Editing a nanobody against an ABM domain-containing protein

The nanobody covers a mostly helical surface of an ABM domain-containing protein from Sphingomonadales, along with neighbouring strand residues and the amino terminus. All structures and outcomes here come from a computer model and remain untested predictions.

Target: MQNLVFVRFFPKEGAFDRVKAILETMVENTRTEPGCLVYDLYEVKDPEGNGGVLGLVEQYRDDAALLAHREYQYYKDYRATIMDYLRAPIEVNLLNPIDVR

Starting nanobody: QVKLEESGGGLVQAGGSLRLSCAASGRTSEINAVGWFRQTPGKERELVAAIKIYSGSTHYADSVKGRFTISRDNAKSTVYLQMNSLKPEDTAVYYCAALARGSDLNYWGPGTQVTVSS

A model of the two together, with the target as the first chain:
């Protein structure tokens, strides 16, 4: 059973590039995890095409893989670092499939 | 916040059975899944079994399939691990862990010792 996770990050004014750089390091690290199927970074745009929000689409083989992801030292390091650059808590959505191919 | 506490561990002879409980408190409506992990000294924690709270879907490690059963009682906010046909290799500290809606943190219980004597 696969876990799909959608995450949004809300950088403070002037912090977009810093948050992006931290997340790019997380992309490199997380893609090495045996239980990680997808870990993709996006800019989230509003209807007028404006950015300023970063998003991750994540997919793991099972619940254990998601639990393991959060226990790596680099996860703890990024979490400690990134919070200083955010204007709001990290938004985490665990998704249950209803109709997926 | 979500808080977890395991119970039901102890000493049992090989071939015996134990039932572990993982009681959740706090914002329990936000729990999406609960897993049981085990750890022996010097080794990493390994998944034993997991259950999705709303669907009831289960997953088992190959090493315990057919012997262990994970179940839930949502009214009591408790997840159980029934462990049958225990082997000395099942000796470990057993931890429950929860994935909660809206959180990027794992919630872990303090663990309960299971010792299977030969």
């Amino acid at each position: 059973m696969q876990n799909l996770v959608f995450v949004r990050f809300f950088p403070k004014e002037g912090a977009f590039d810093r948050v992006k750089a931290i997340l790019e390091t997380m992309v490199e690290n997380t893609r090495t995890e045996p239980g990680c199927l997808v870990y993709d970074l996006y800019e989230v745009k509003d209807p007028e095409g404006n950015g300023g929000v970063l998003g991750l689409v994540e997919q793991y083989r099972d619940d254990a893989a998601l639990l393991a992801h959060r226990e790596y030292q680099y996860y703890k390091d990024y979490r400690a670092t990134i919070m200083d650059y955010l204007r709001a808590p990290i938004e985490v959505n665990l998704l249950n499939p209803i109709d997926v191919r | 916040q979500v808080k977890l506490e395991e119970s039901g561990g102890g000493l049992v002879q090989a071939g015996g059975s134990l039932r572990l409980s993982c009681a959740a408190s706090g914002r329990t409506s936000e729990i999406n899944a609960v897993g049981w992990f085990r750890q022996t000294p010097g080794k990493e924690r390994e998944l034993v079994a997991a259950i999705k709270i709303y669907s009831g879907s289960t997953h088992y490690a190959d090493s315990v399939k057919g012997r262990f059963t994970i179940s839930r009682d949502n009214a009591k906010s408790t997840v159980y691990l029934q462990m049958n046909s225990l082997k000395p290799e099942d000796t470990a500290v057993y931890y429950c862990a929860a994935l909660a809606r809206g959180s990027d943190l794992n919630y872990w219980g303090p663990g309960t010792q299971v010792t299977v004597s030969s």

Numbering is sequential along each chain, not by an antibody scheme. Edits always name binder residues. The binder's framework and its CDR3 loop meet the target helix carrying D63, L67, R70 and E71, and CDR3 continues to target R79. CDR1 reaches target L94, and CDR2 target M1 and N3. Each variant is made from, and compared with, the best design so far.

N32F+A98V+L99I+S103N greatly reduces predicted binding. Originally, N32 rests on target L94, A98 grazes target L67, L99 lies against the helix, and the S103 backbone hydrogen-bonds to target R70. The model cannot place the variant reliably, so contacts cannot reveal the cause.

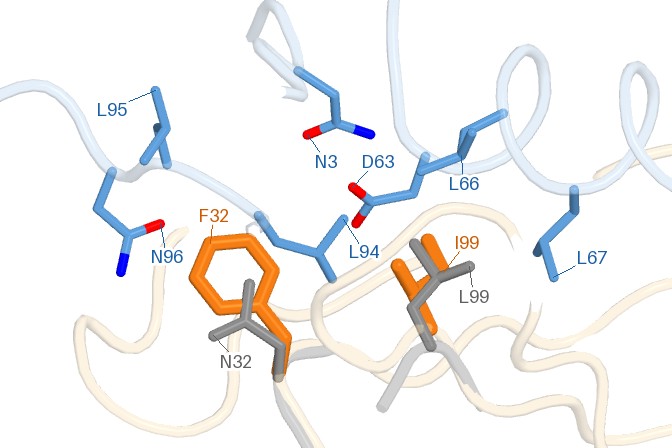
L99I and N32F, laid onto the earlier pose near target D63, L67 and L94, with old side chains gray, new ones orange and target residues blue. Each close-up shows one of several predicted models, with close polar atoms joined by dashes; the description keeps to bonds found in a majority of the models.

With L99I+L105I, predicted binding is greatly improved. In CDR3, I99 keeps leucine's contacts with target D63, L66 and L67. I105 still leans on target R79 and adds a backbone hydrogen bond to target R70. Isoleucine branches closer to the backbone, which may help settle the loop. Both edits are carried forward.

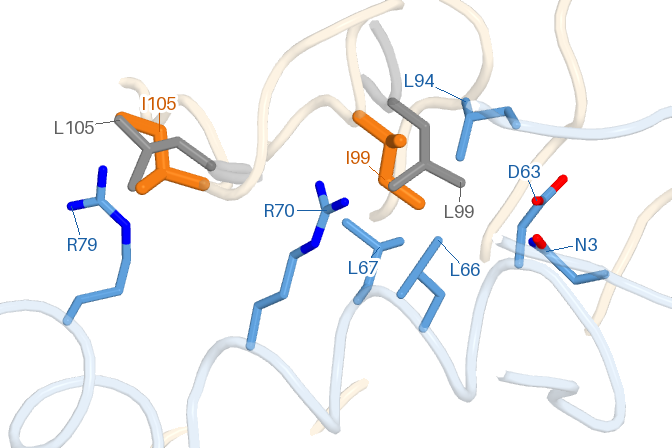
L99I and L105I near target L66, L67, R70 and R79.

E30L+N32H+Y54S+I105E improves predicted binding. H32 stays on target L94 and gains a hydrogen bond to target D63. E105 gives up the backbone bond to target R70 but forms a salt bridge with target R79, whose positive charge suits a carboxylate. Positions 30 and 54 make no lasting contact before or after. The new polar pairings plausibly explain the gain, and all four edits stay.

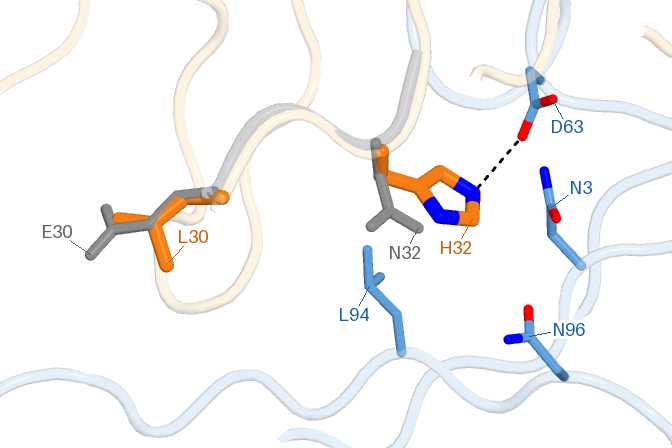
N32H and E30L near target N3, D63 and L94.

Predicted binding is reduced by H32N+I99V. N32 keeps target L94 but loses the hydrogen bond to target D63, while the smaller V99 still touches target L66 and L67. Either the lost bond or a looser hydrophobic fit could be responsible.

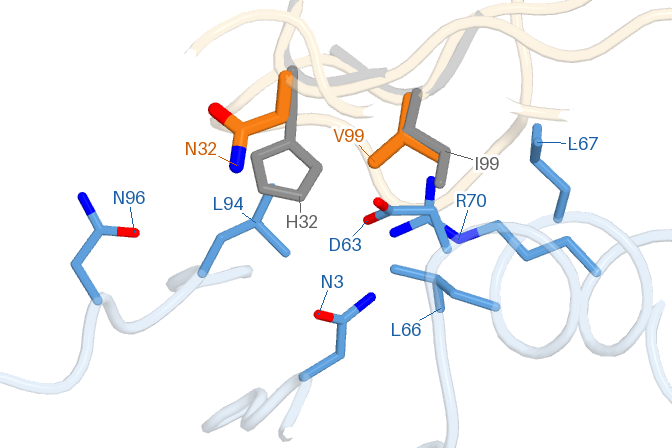
I99V and H32N near target D63, L66, L67 and L94.

G35D+N106Y sharply reduces predicted binding. In CDR3, N106 normally fits against target L67 and R70, hydrogen-bonding to the L67 backbone and to E71. No dependable pose emerges, but tyrosine may be too large for that niche, and D35 would bring a charge near the hydrophobic target L67.

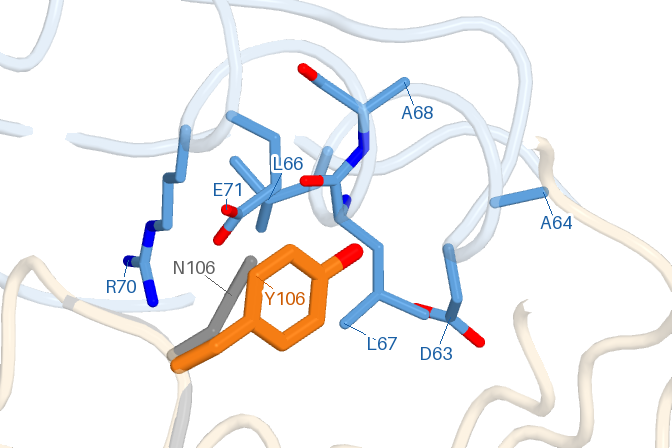
N106Y, laid onto the earlier pose near target L67, R70 and E71.

For A33M+A98L+S103I, predicted binding is much reduced. A33 ordinarily sits against target D63, A98 beside target L67, and S103 at target R70. Each replacement is bulkier, so crowding is possible, though the new pose is too uncertain to tell.

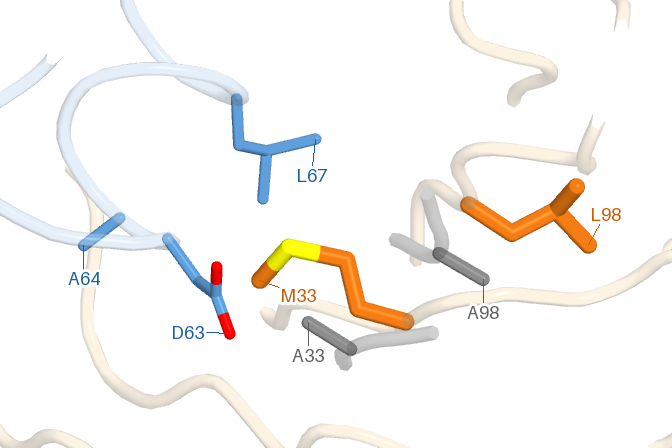
A33M and A98L near target D63, A64 and L67.

K52L+A97V+A98L+S103R reduces predicted binding. In CDR2, K52 has a salt bridge with target D63 and a hydrogen bond to target N3, and leucine can make neither. V97 and L98 still only brush target L67, and R103 keeps the backbone bond to target R70. Binder R45 also comes near the like-charged target K76. Less favorable electrostatics is a reasonable explanation.

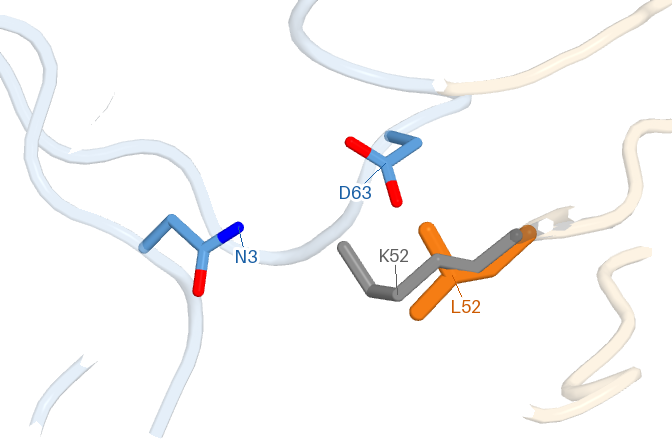
K52L near target N3 and D63.

Predicted binding is strongly reduced with H32M+G102T+S103T+N106S, and the model finds no convincing pose. Methionine cannot reproduce the bond from H32 to target D63, and serine may be too short to bridge target L67 and E71 as N106 does. The two threonines could also restrict the bend of CDR3.

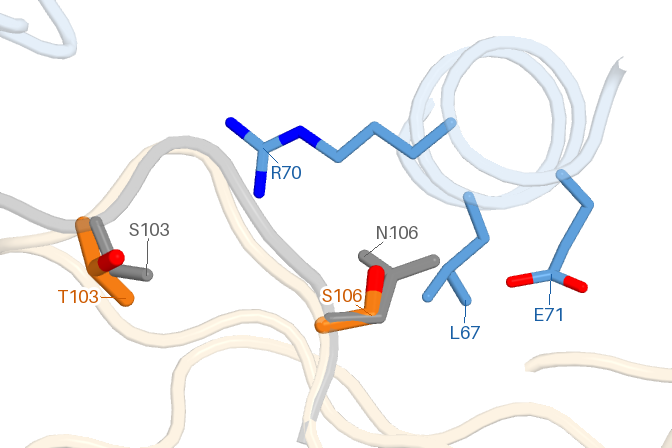
N106S and S103T near target L67, R70 and E71.

K52R+S55N+R101L improves predicted binding. R52 retains the salt bridge with target D63, trades the hydrogen bond to target N3 for one to the target Q2 backbone, and lies against target M1, which N55 just reaches. L101 settles onto target L94, which arginine only skimmed. Longer reach at 52 and a hydrophobic pairing at 101 may both contribute. This becomes the best design so far.

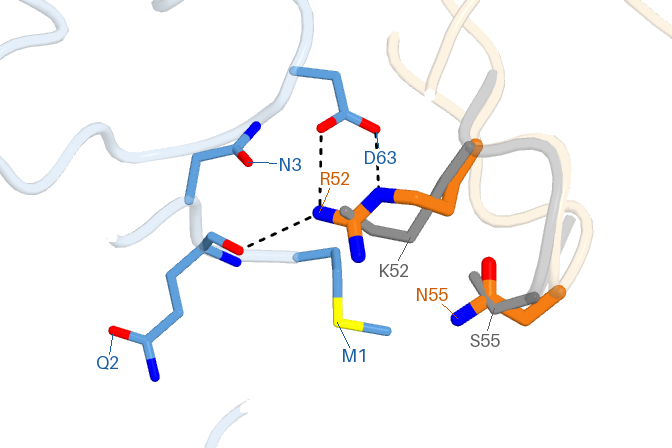
K52R and S55N near target M1, Q2, N3 and D63.

H32Y+I99L+L101R+E105L leaves predicted binding essentially unchanged. H32 by now hydrogen-bonds to target N3 and D63, and tyrosine keeps only the N3 bond. L105 loses the salt bridge with target R79. However, L99 adds contact with target D63, R101 holds target L94, and binder S57 and H59 gain contacts with target M1 and D62. Gains may offset losses, and the edits are not kept.

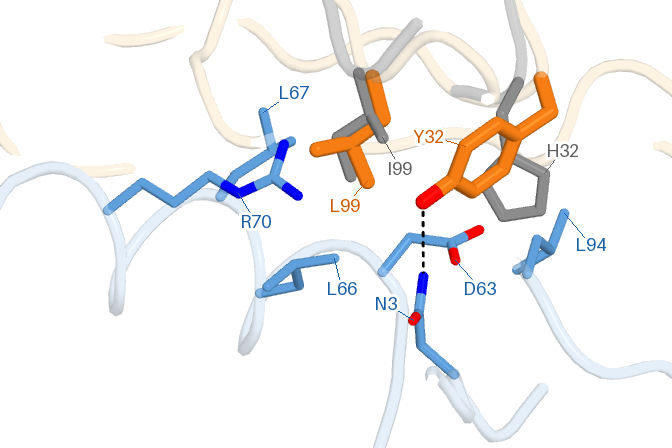
I99L and H32Y near target N3, D63, L66 and L67.

With I51F+R52L+E105I+N106A, predicted binding is greatly reduced. The edits remove the charges that pair with target D63 and R79, along with the amide that bonds to target L67 and E71. They also enlarge position 51, on the fringe of target D63. The pose is unresolved, so blame cannot be divided.

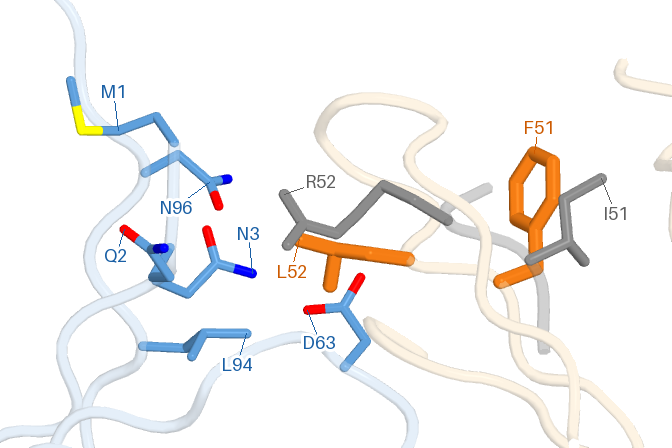
R52L and I51F near target M1, Q2 and D63.

G35W+G102T+D104F+E105Y reduces predicted binding substantially. W35 presses on target D63, A64 and L67, where glycine hardly touched, and binder H32 loses target N3 and L94. F104 and Y105 still lie against target R79, but without the salt bridges that the acids made. Added bulk apparently does not make up for these losses.

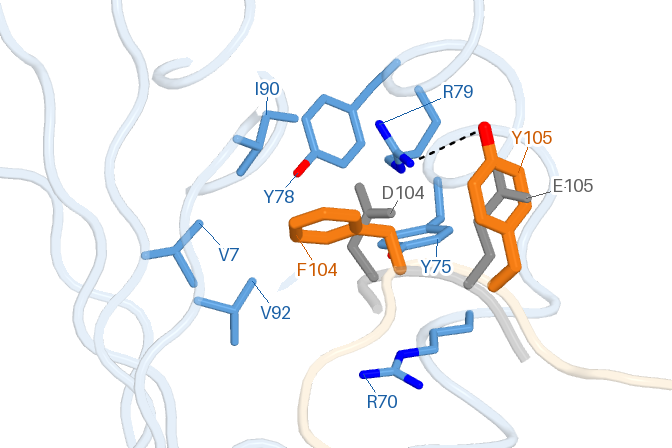
D104F and E105Y near target Y75, R79 and I90.

Predicted binding is heavily reduced by A33L+G35E+E105Y. Y105 cannot form glutamate's salt bridge with target R79, while L33 and E35 enlarge small residues facing target D63 and L67. Crowding is plausible, but there is no reliable pose to confirm it.

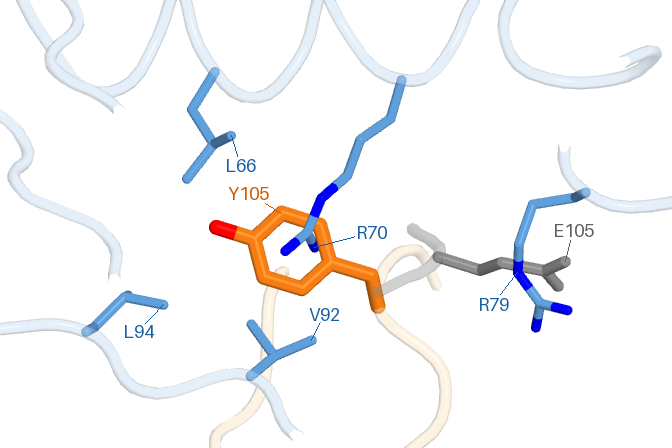
E105Y, laid onto the earlier pose near target R70 and R79.

G35L+S57F+A98R+S103F brings a large reduction in predicted binding, and the binder shifts. F103 exchanges serine's backbone bond to target R70 for contact with target Y78, R79, I90 and V92. L35 meets target A64, while F57 and R98 find no steady partner. Binder L47 leaves target A64 and L67, suggesting that the new contacts come at the cost of the fit along the helix.

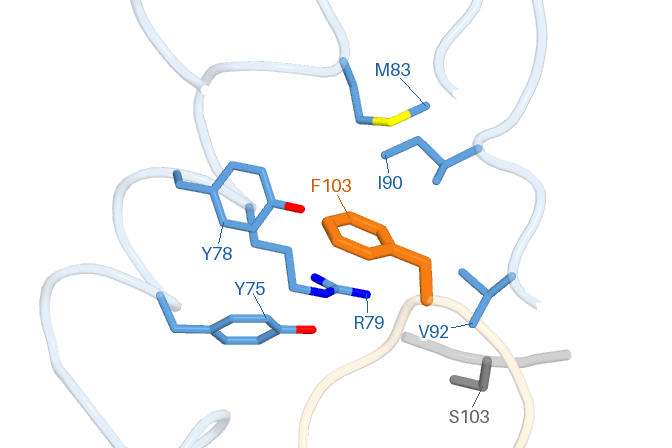
S103F near target Y78, R79, I90 and V92.

For I51L+S103Y+N106D, predicted binding is severely reduced. Aspartate has the shape of N106 but lacks its hydrogen-bond donor, and would face the negative target E71. That mismatch is a suspect, as is the bulk of Y103 near target R70, although the pose remains uncertain.

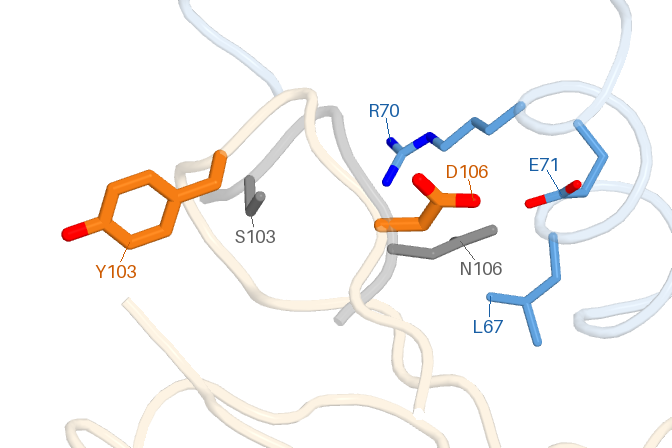
N106D and S103Y near target L67, R70 and E71.

A97W+I99F+L101I+D104H greatly reduces predicted binding. H104 removes the acid that pairs with target R79, and W97 and F99 put large rings where smaller side chains face target L67. I101 reshapes the residue lying on target L94. With no trustworthy pose, these effects cannot be separated.

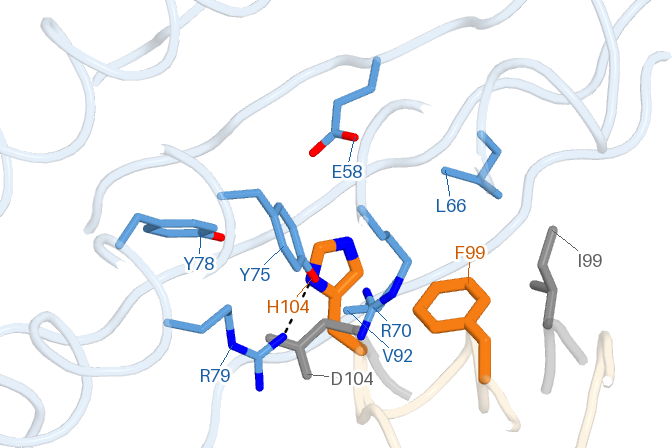
D104H and I99F near target L66, Y75 and R79.

The best design overall carries E30L+N32H+K52R+Y54S+S55N+L99I+R101L+L105E. Its interface is modelled with confidence, and its predicted binding is greatly improved over the start.

Final nanobody: QVKLEESGGGLVQAGGSLRLSCAASGRTSLIHAVGWFRQTPGKERELVAAIRISNGSTHYADSVKGRFTISRDNAKSTVYLQMNSLKPEDTAVYYCAAIALGSDENYWGPGTQVTVSS

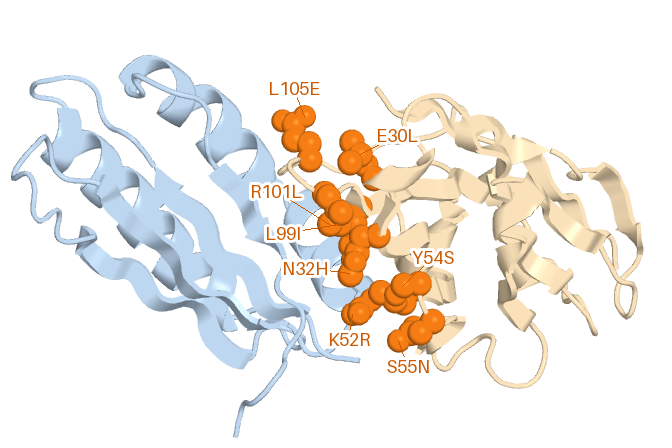
The whole final complex, with the target pale blue, the binder pale orange and side chains that differ from the start as orange spheres.

Because edits came in groups, the lessons for individual positions are inferences. The predictions favor a binder that covers the hydrophobic part of the helix and matches the charges around it. Target A64, L66 and L67 take hydrophobic contacts from binder F37, L47 and a medium-sized aliphatic residue at 99. Target D63 is suited by a positive side chain at binder 52, arginine in the best design, with a hydrogen-bonding ring at 32 nearby. Target R79 pairs with binder D104 and E105, although 105 can also be aliphatic. Binder N106 and W108 hydrogen-bond to target E71, and binder L101 covers target L94.

The predictions argue against replacing N106, removing the charge at binder 52 or 104, or enlarging binder A33, G35, A97, A98, G102 and S103. Every variant containing such an edit has reduced predicted binding, even when it makes new contacts.